Student: What surface of the target does the binder cover?

Tutor: The target is a Fic family protein from Bacillota, possibly a single domain of it. The binder, a nanobody, covers a mostly helical face with some adjoining loops, where hydrophobic side chains lie among polar and charged ones.

Student: Here is the target sequence: MEITDDSREIQNLKKTIEYASSNLQVGNKISYELVNEMHRIILDSVRGSQRNPGQIRTTQNWIGPRGCTIDTATFVPPIPEEVYGLLKNLYEYMNDEFEDPLLVNIALSHMQFETIHAYKDGNGRLGRALIPVQMAMLDQSTPILYMSEILELYKPSYQRNLMECRRGNVSGYIKFFLQCIIDQCNAYITSWIESKKYIKKT

And here is the starting nanobody: QVQLVESGGGLVQVGGSLRLSCVVSGSFVFGFLRGWYRQAPGKRREMVADITGRGSTNYAGSVKGRFTISRDNAKKTSYLQMNNVKPEDTGVYYCRLNIFSDYWGQGTQVTVSS

Co-folded model of the target and the binder:
């Protein structure tokens, strides 16, 4: 049972990325409905499944050390009344190429998505799932880049860079995010090279 | 490093018009939601209008049909066109950029005189 829960989270991540990519391929856009369904898929029968899958929050949340109150929180996301308007703007930004380079768009979109913190649970998982979905919008030949491994490896720096971006250091966050992409790509290249060596020697 | 500077406030007669401008400094911010808020003396700051990066607008009921929000991304500027102003429109007007944090301008005073 416990083993299948971890395996189910990985399967849910793949399913939600496939769901979103299929919708984008047939001309649909990133929308409340698409991302809500991604959220429902990602929380299906795993931790967080009792915390309103597929539903944007209607209550205030906060981020901080375990047991903190809103007054002692590290970060207080937008009030519920603002969430839909902020998401509308974010999804428009994600769907359209403005003046920002596309990888910068992905970095800023990820930061804003985590800042809005639109769901009761699963925001981190969903925000990370959106990265490869957006990369597929950039270039369909781009491999699916699962960022969870590199962001977990760099978790303290990742969390610090999110907060520094909220304090105005946007360039520092963008550099960190782009470096994570580079490091994840290099990890894939290393694994591919090692697999080729093994196959050749057998 | 993100800074917002309002301009265009001042004294305007009832029924008159005024155009407020907000210039945003900083990189990588012009595609996100821009808003105008106002605060009358002794009252809470209230939303007046906002506009998304693609130009979708939202207005408070008290200003709908009289005020128009717009943006010029090349100039990193948002505008609030105030027409047919009323005494209740008097207050300090703030521009807002809500990306990663709330950024507010210092405000510009609008005073509607009879």
């Amino acid at each position: 049972m416990e083993i299948t829960d971890d395996s189910r989270e990985i399967q849910n991540l793949k399913k939600t990325i496939e769901y979103a990519s299929s919708n984008l391929q047939v001309g649909n856009k990133i929308s409340y409905e698409l991302v809500n369904e991604m959220h429902r898929i990602i929380l299906d029968s795993v931790r967080g499944s009792q915390r309103n899958p597929g539903q944007i929050r209607t209550t205030q949340n906060w981020i901080g050390p375990r047991g903190c109150t809103i007054d002692t929180a590290t970060f207080v996301p937008p009030i519920p009344e603002e969430v839909y308007g902020l998401l509308k703007n974010l999804y428009e930004y994600m769907n359209d190429e403005f003046e920002d380079p596309l990888l910068v768009n992905i970095a800023l979109s990820h930061m804003q998505f985590e800042t809005i913190h639109a769901y009761k649970d699963g925001n981190g998982r969903l925000g990370r799932a959106l990265i490869p979905v957006q990369m597929a919008m950039l270039d369909q030949s781009t491999p699916i880049l699962y960022m969870s491994e590199i962001l977990e490896l760099y978790k303290p720096s990742y969390q610090r860079n999110l907060m520094e971006c909220r304090r105005g250091n946007v360039s520092g966050y963008i550099k960190f995010f782009l470096q994570c992409i580079i490091d994840q790509c290099n990890a894939y290249i290393t694994s591919w090279i090692e697999s080729k060596k093994y196959i050749k020697k057998t | 490093q993100v800074q917002l500077v309002e301009s265009g406030g001042g004294l305007v007669q009832v029924g008159g018009s005024l155009r407020l401008s907000c210039v945003v400094s900083g990189s990588f911010v012009f595609g996100f939601l821009r808003g105008w808020y106002r605060q009358a003396p002794g009252k809470r700051r209230e939303m007046v209008a906002d506009i998304t990066g693609r130009g979708s607008t939202n207005y408070a009921g008290s200003v709908k049909g009289r005020f128009t929000i717009s943006r010029d991304n090349a100039k990193k500027t948002s505008y609030l066109q105030m027409n047919n102003v009323k005494p209740e429109d008097t207050g300090v007007y703030y521009c807002r950029l809500n990306i990663f944090s709330d950024y507010w301008g210092q405000g510009t005073q609008v005073t509607v005189s009879s």

How should I read the trials?

Tutor: Each edit is made on the baseline, the best design so far, and compared with it. All structures and outcomes are computed predictions, not measurements. Numbering runs sequentially along each chain, without an antibody scheme.

Student: What happens with leucine in place of Ile99, in the binder's CDR3 loop?

Tutor: The edit is computed to be favorable and enters the baseline. Both side chains only graze the target's Gln112, but the binder's neighboring Asn98 gains a hydrogen bond to that glutamine. Moving the side chain's branch point away from the backbone may let the loop settle better.

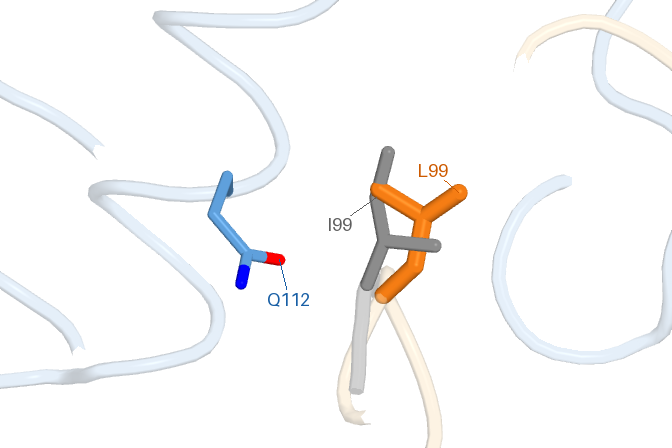
Leucine in place of Ile99 near the target's Gln112, with the old side chain gray, the new one orange and target residues blue. Here and below, any dashes link polar atoms that lie close in one sampled model; the text goes by what most predictions agree on, which may be fewer bonds.

Student: And histidine in place of Thr52, in CDR2?

Tutor: That variant is a far poorer predicted binder. Threonine rests against the target's Asn89 and Glu92 and hydrogen-bonds to the glutamate. With histidine, the nanobody has no reliable placement, so I can only infer that the ring is too bulky for a spot suited to a small hydroxyl side chain.

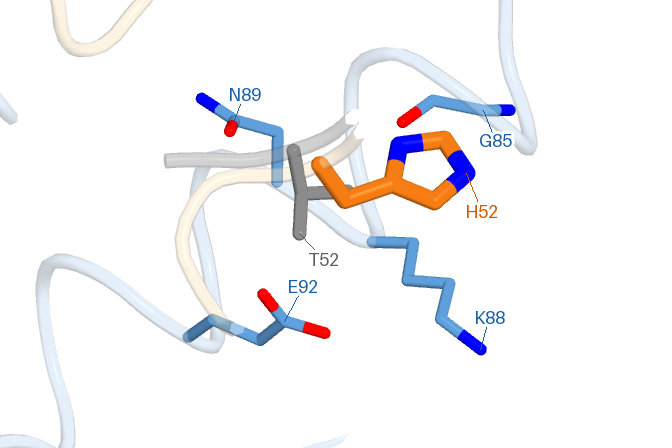
Histidine in place of Thr52, laid onto the earlier design's pose, with the target's Gly85, Lys88, Asn89 and Glu92.

Student: What about isoleucine in place of Leu33, in CDR1?

Tutor: The predicted effect is strongly negative. Leucine lies against the target's Leu86 and Asn89, and its backbone hydrogen-bonds to Asn89. The variant's position on the target is uncertain. Since the two residues are equal in size and similarly hydrophobic, shape is the likely cause: branching next to the backbone may disturb the loop.

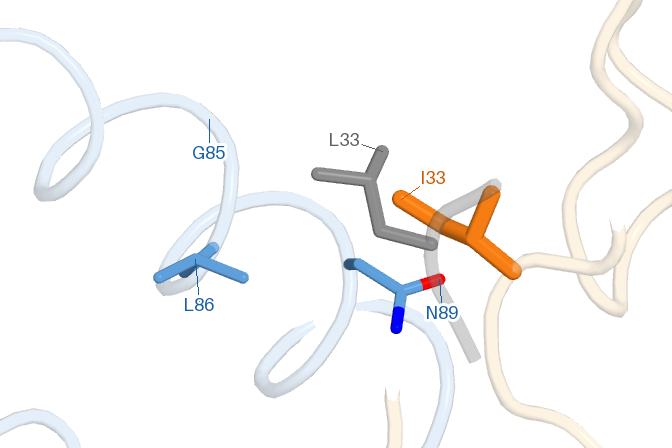
Isoleucine in place of Leu33, with the target's Gly85, Leu86 and Asn89.

Student: How does valine fare in place of Phe30, also in CDR1?

Tutor: It is predicted to bind more weakly. The phenylalanine ring leans on the target's Glu99, which valine hardly reaches. The binder's Gln1 and Val2 gain hydrogen bonds to the target's backbone at Asn169 and Gly168, respectively, but these apparently do not make up for the ring.

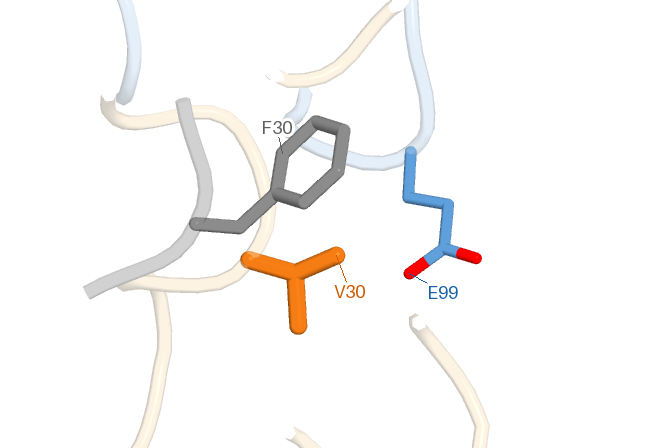
Valine in place of Phe30, with the target's Glu99.

Student: Staying in CDR1, what about isoleucine in place of Phe32?

Tutor: This is computed to be highly unfavorable. Phe32 sits against the target's Tyr93 and Gln112, whereas the variant yields no dependable arrangement of the complex. A flat ring can lie against aromatic and amide groups, and isoleucine probably cannot supply that surface.

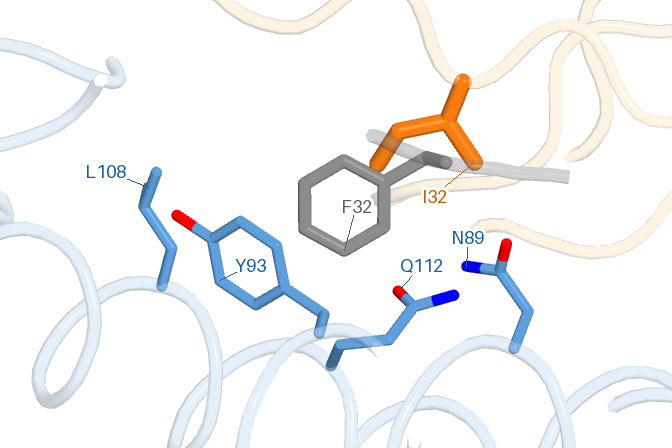
Isoleucine in place of Phe32, laid onto the earlier design's pose, with the target's Asn89, Tyr93, Leu108 and Gln112.

Student: What does glutamate do in place of Ser56, in CDR2?

Tutor: The variant is predicted to bind much more weakly. Serine hydrogen-bonds to the target's Glu92, while glutamate brings a second negative charge close to it. In CDR3, Asn98 and Phe100 each lose a hydrogen bond to the target's Gln112, and Phe100 leaves its Leu108. Repulsion may be unsettling the wider interface.

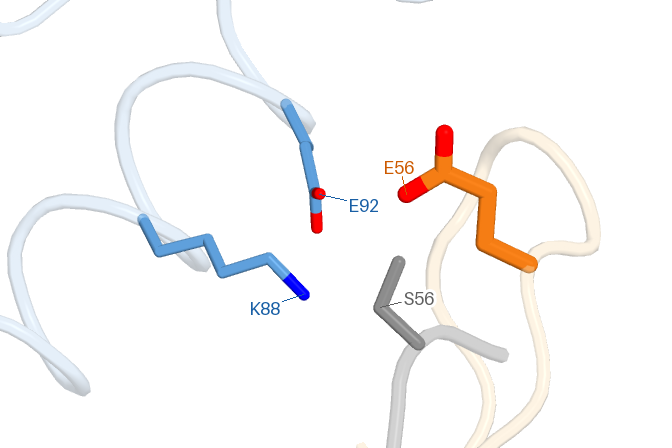
Glutamate in place of Ser56, with the target's Lys88 and Glu92.

Student: Back in CDR3, what about serine in place of Leu99?

Tutor: It makes a much poorer predicted binder, with no trustworthy placement. Leucine only brushes the target's Gln112, so direct contact does not explain a loss this large. Perhaps a hydrophobic side chain, whether leucine or the original isoleucine, supports the loop's shape in a way small, polar serine cannot.

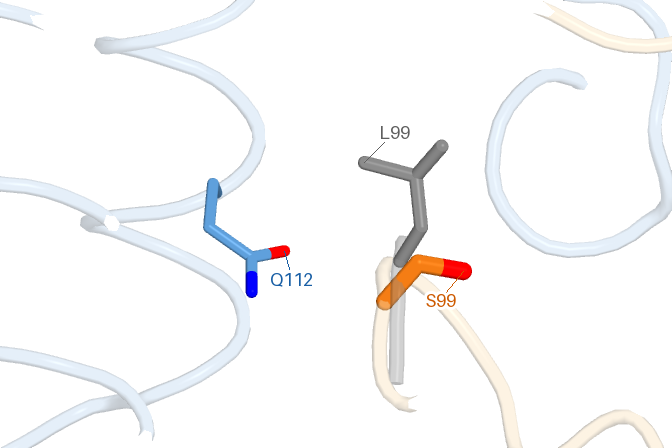
Serine in place of Leu99, with the target's Gln112.

Student: And glycine in place of Phe30?

Tutor: The predicted effect is negative. The ring's contact with the target's Glu99 goes, and glycine makes no lasting contact of its own. The binder's Asn98 and Phe100 also each give up a hydrogen bond to Gln112. Together with valine, this suggests that a large side chain helps here.

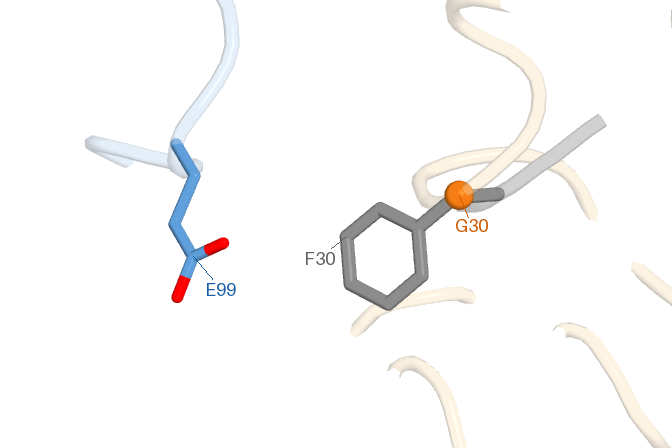
Glycine in place of Phe30, with the target's Glu99.

Student: What happens with threonine in place of Phe28, in CDR1?

Tutor: That edit is computed to be very unfavorable. Phenylalanine covers a hydrophobic patch made of the target's Val104, Leu108, Val170 and Ile174. Threonine just skims Asp100 and Leu108, and CDR3 loses hydrogen bonds to Gln112 along with its contact with Leu108. Threonine seems too small and polar to cover the patch.

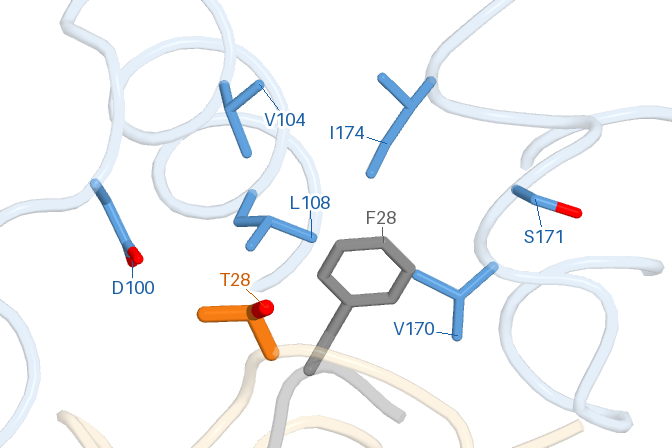
Threonine in place of Phe28, with the target's Asp100, Val104, Leu108, Val170, Ser171 and Ile174.

Student: How about leucine in place of Arg96, in CDR3?

Tutor: Predicted binding is far weaker. Arginine forms a salt bridge with the target's Glu82, which uncharged leucine cannot do, and the variant has no well-defined position on the target. The charge pair probably helps anchor the nanobody.

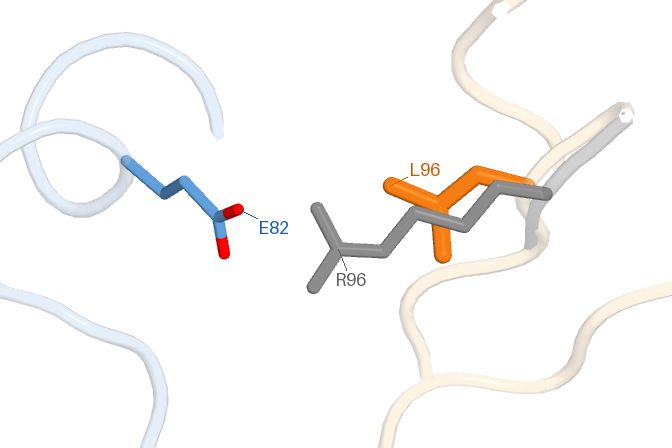
Leucine in place of Arg96, laid onto the earlier design's pose, with the target's Glu82.

Student: And phenylalanine in place of Asn98, in the same loop?

Tutor: This is a better predicted binder and becomes the baseline, retaining Leu99. Asparagine touches the target's Leu86 and hydrogen-bonds to Gln112 through both backbone and side chain. Phenylalanine keeps the backbone bond and spreads across Pro78, Leu86, Gln112 and Thr115. Filling that partly hydrophobic space appears to outweigh the lost side-chain bond.

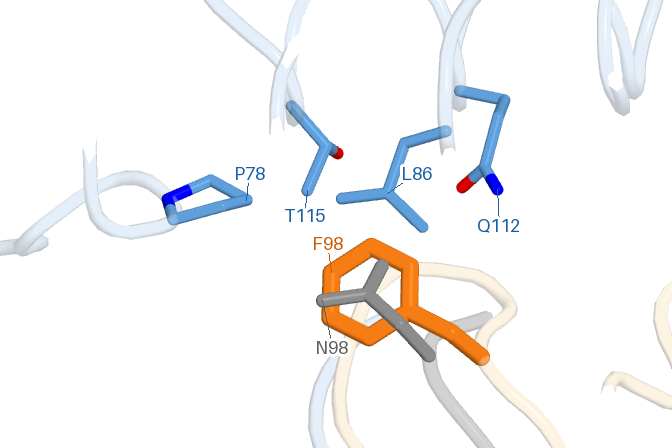
Phenylalanine in place of Asn98, with the target's Pro78, Leu86, Gln112 and Thr115.

Student: What about glycine in place of that Phe98?

Tutor: The predicted effect is negative and large. Glycine removes the ring that meets the target's Pro78, Leu86, Gln112 and Thr115, and no convincing complex emerges. It may both empty that space and loosen the backbone that bonds to Gln112, where even asparagine provides some support.

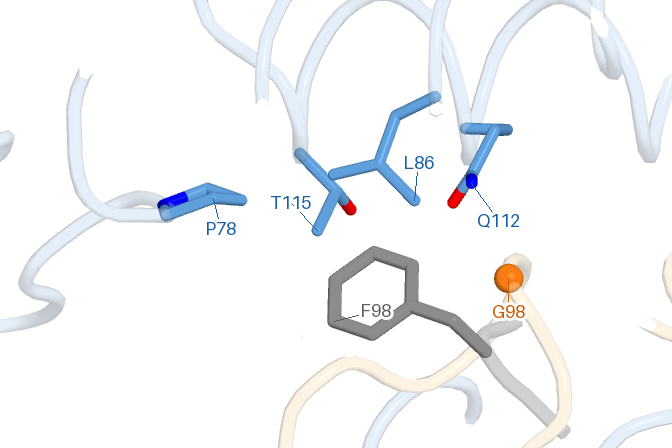
Glycine in place of Phe98, with the target's Pro78, Leu86, Gln112 and Thr115.

Student: How does tryptophan do in place of Phe28?

Tutor: The predicted effect is about neutral, so Phe28 stays. In this baseline, phenylalanine contacts the target's Val104 and Ile174. Tryptophan keeps both and extends to Asp100 and Pro101. The site seems to have room for a larger ring without rewarding it.

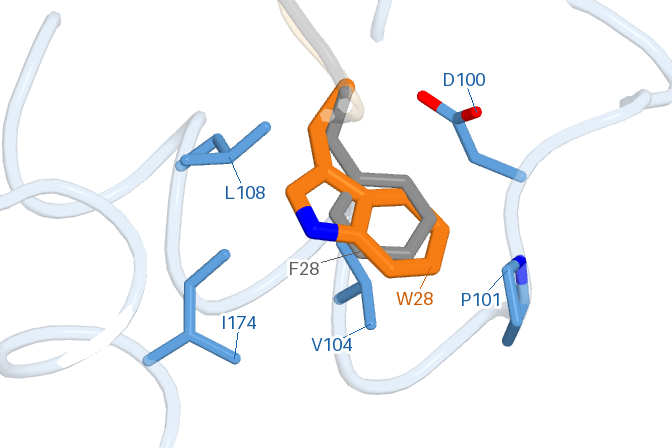
Tryptophan in place of Phe28, with the target's Asp100, Pro101, Val104, Leu108 and Ile174.

Student: What about leucine in place of Gly53, in CDR2?

Tutor: It is predicted to bind much more tightly, and Leu53 joins Phe98 and Leu99 in the baseline. Glycine makes only glancing contact with the target's Asn89. Leucine nestles against Glu92 and Tyr93, while its backbone hydrogen-bonds to Asn89 and Glu92. Elsewhere, the binder's Arg34, Thr52 and Leu99 gain contact with Leu86, Lys88 and Val170, respectively. The side chain plausibly fills a gap and steadies the loop.

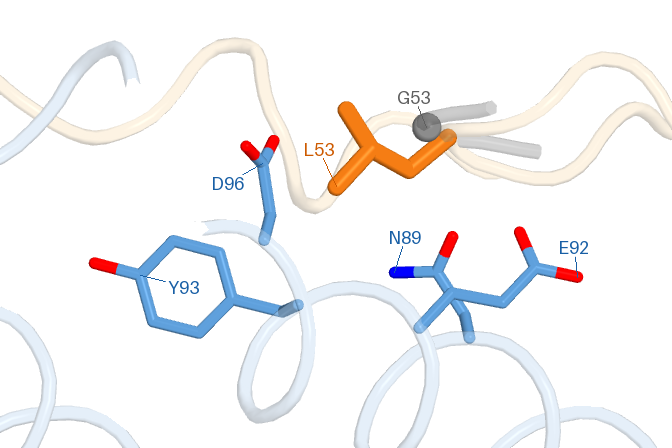
Leucine in place of Gly53, with the target's Asn89, Glu92, Tyr93 and Asp96.

Student: Next door, what does histidine do in place of Arg54?

Tutor: Predicted binding is essentially unchanged, and Arg54 remains. Both residues touch the target's Glu92 and hydrogen-bond to it through the backbone. Histidine avoids arginine's positive charge near the target's Lys29, but the binder's Thr52 no longer presses against Glu92. These changes may cancel, or the shared backbone bond may matter most.

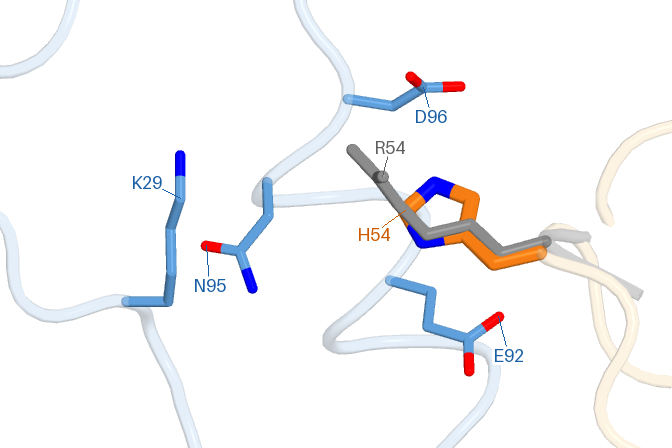
Histidine in place of Arg54, with the target's Lys29, Glu92, Asn95 and Asp96.

Student: And tyrosine in place of Phe28?

Tutor: It is computed to be roughly neutral, so the baseline stands. Tyrosine keeps the target's Val104 and Ile174 and trades Asp100 for Leu108, while the binder's Arg34, Leu99 and Ser101 lose contact with Leu86, Val170 and Arg166. All three aromatic residues fare alike here, unlike threonine, which suggests that a broad ring is what counts.

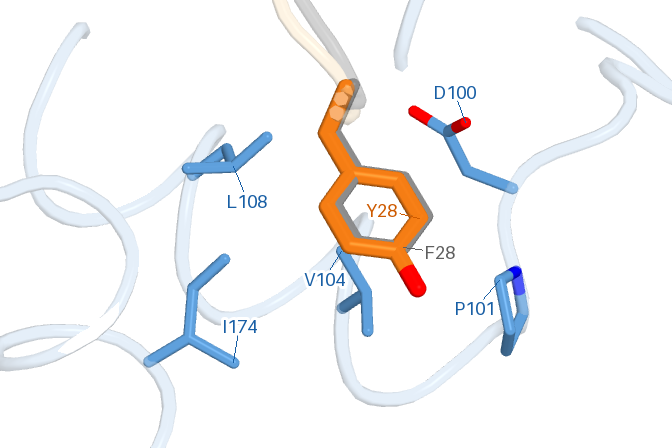
Tyrosine in place of Phe28, with the target's Asp100, Pro101, Val104, Leu108 and Ile174.

Student: What happens with tyrosine in place of Leu53?

Tutor: It is an equally good predicted binder, or nearly so, and Leu53 is kept. Tyrosine preserves the backbone bonds to the target's Asn89 and Glu92 and the contact with Glu92 and Tyr93. It also reaches and hydrogen-bonds to Asp96, but the binder's Arg34 and Thr52 lose their packing against Leu86 and Glu92. Either side chain seems to fill the space glycine leaves.

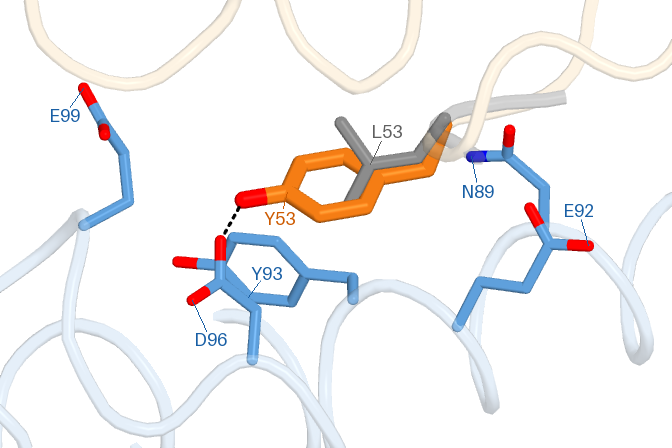
Tyrosine in place of Leu53, with the target's Asn89, Glu92, Tyr93, Asp96 and Glu99.

Student: Which design is best overall?

Tutor: The one carrying Leu53, Phe98 and Leu99. It is predicted to bind far more tightly than the starting nanobody, with a confidently modelled interface.

Its sequence is: QVQLVESGGGLVQVGGSLRLSCVVSGSFVFGFLRGWYRQAPGKRREMVADITLRGSTNYAGSVKGRFTISRDNAKKTSYLQMNNVKPEDTGVYYCRLFLFSDYWGQGTQVTVSS

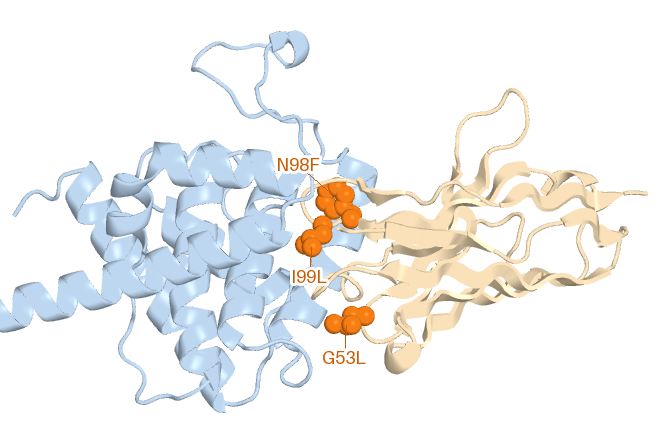
The final complex, with the target pale blue, the binder pale orange and the side chains that differ from the start as orange spheres.

Student: So what does this target want from a binder?

Tutor: The predictions favor aromatic rings at binder position 28, over the target's Val104 and Ile174; at 32, against Tyr93 and Gln112; and at 98, beside Pro78 and Leu86. Phe100 reaches widely across the target, including Leu108, Met111 and Tyr173, though no trial tests it. Phenylalanine is also preferred at 30, leucine over isoleucine at 33 and 99, and leucine or tyrosine over glycine at 53.

For polar contacts, they favor Arg96 opposite the target's Glu82, small hydroxyl side chains at 52 and 56 near Glu92, and backbone hydrogen bonds to Asn89, Glu92 and Gln112. Position 54 accepts arginine or histidine. They weigh against shrinking the aromatic side chains, putting a bulky ring at 52 or serine at 99, removing the positive charge at 96, and bringing a negative charge close to Glu92.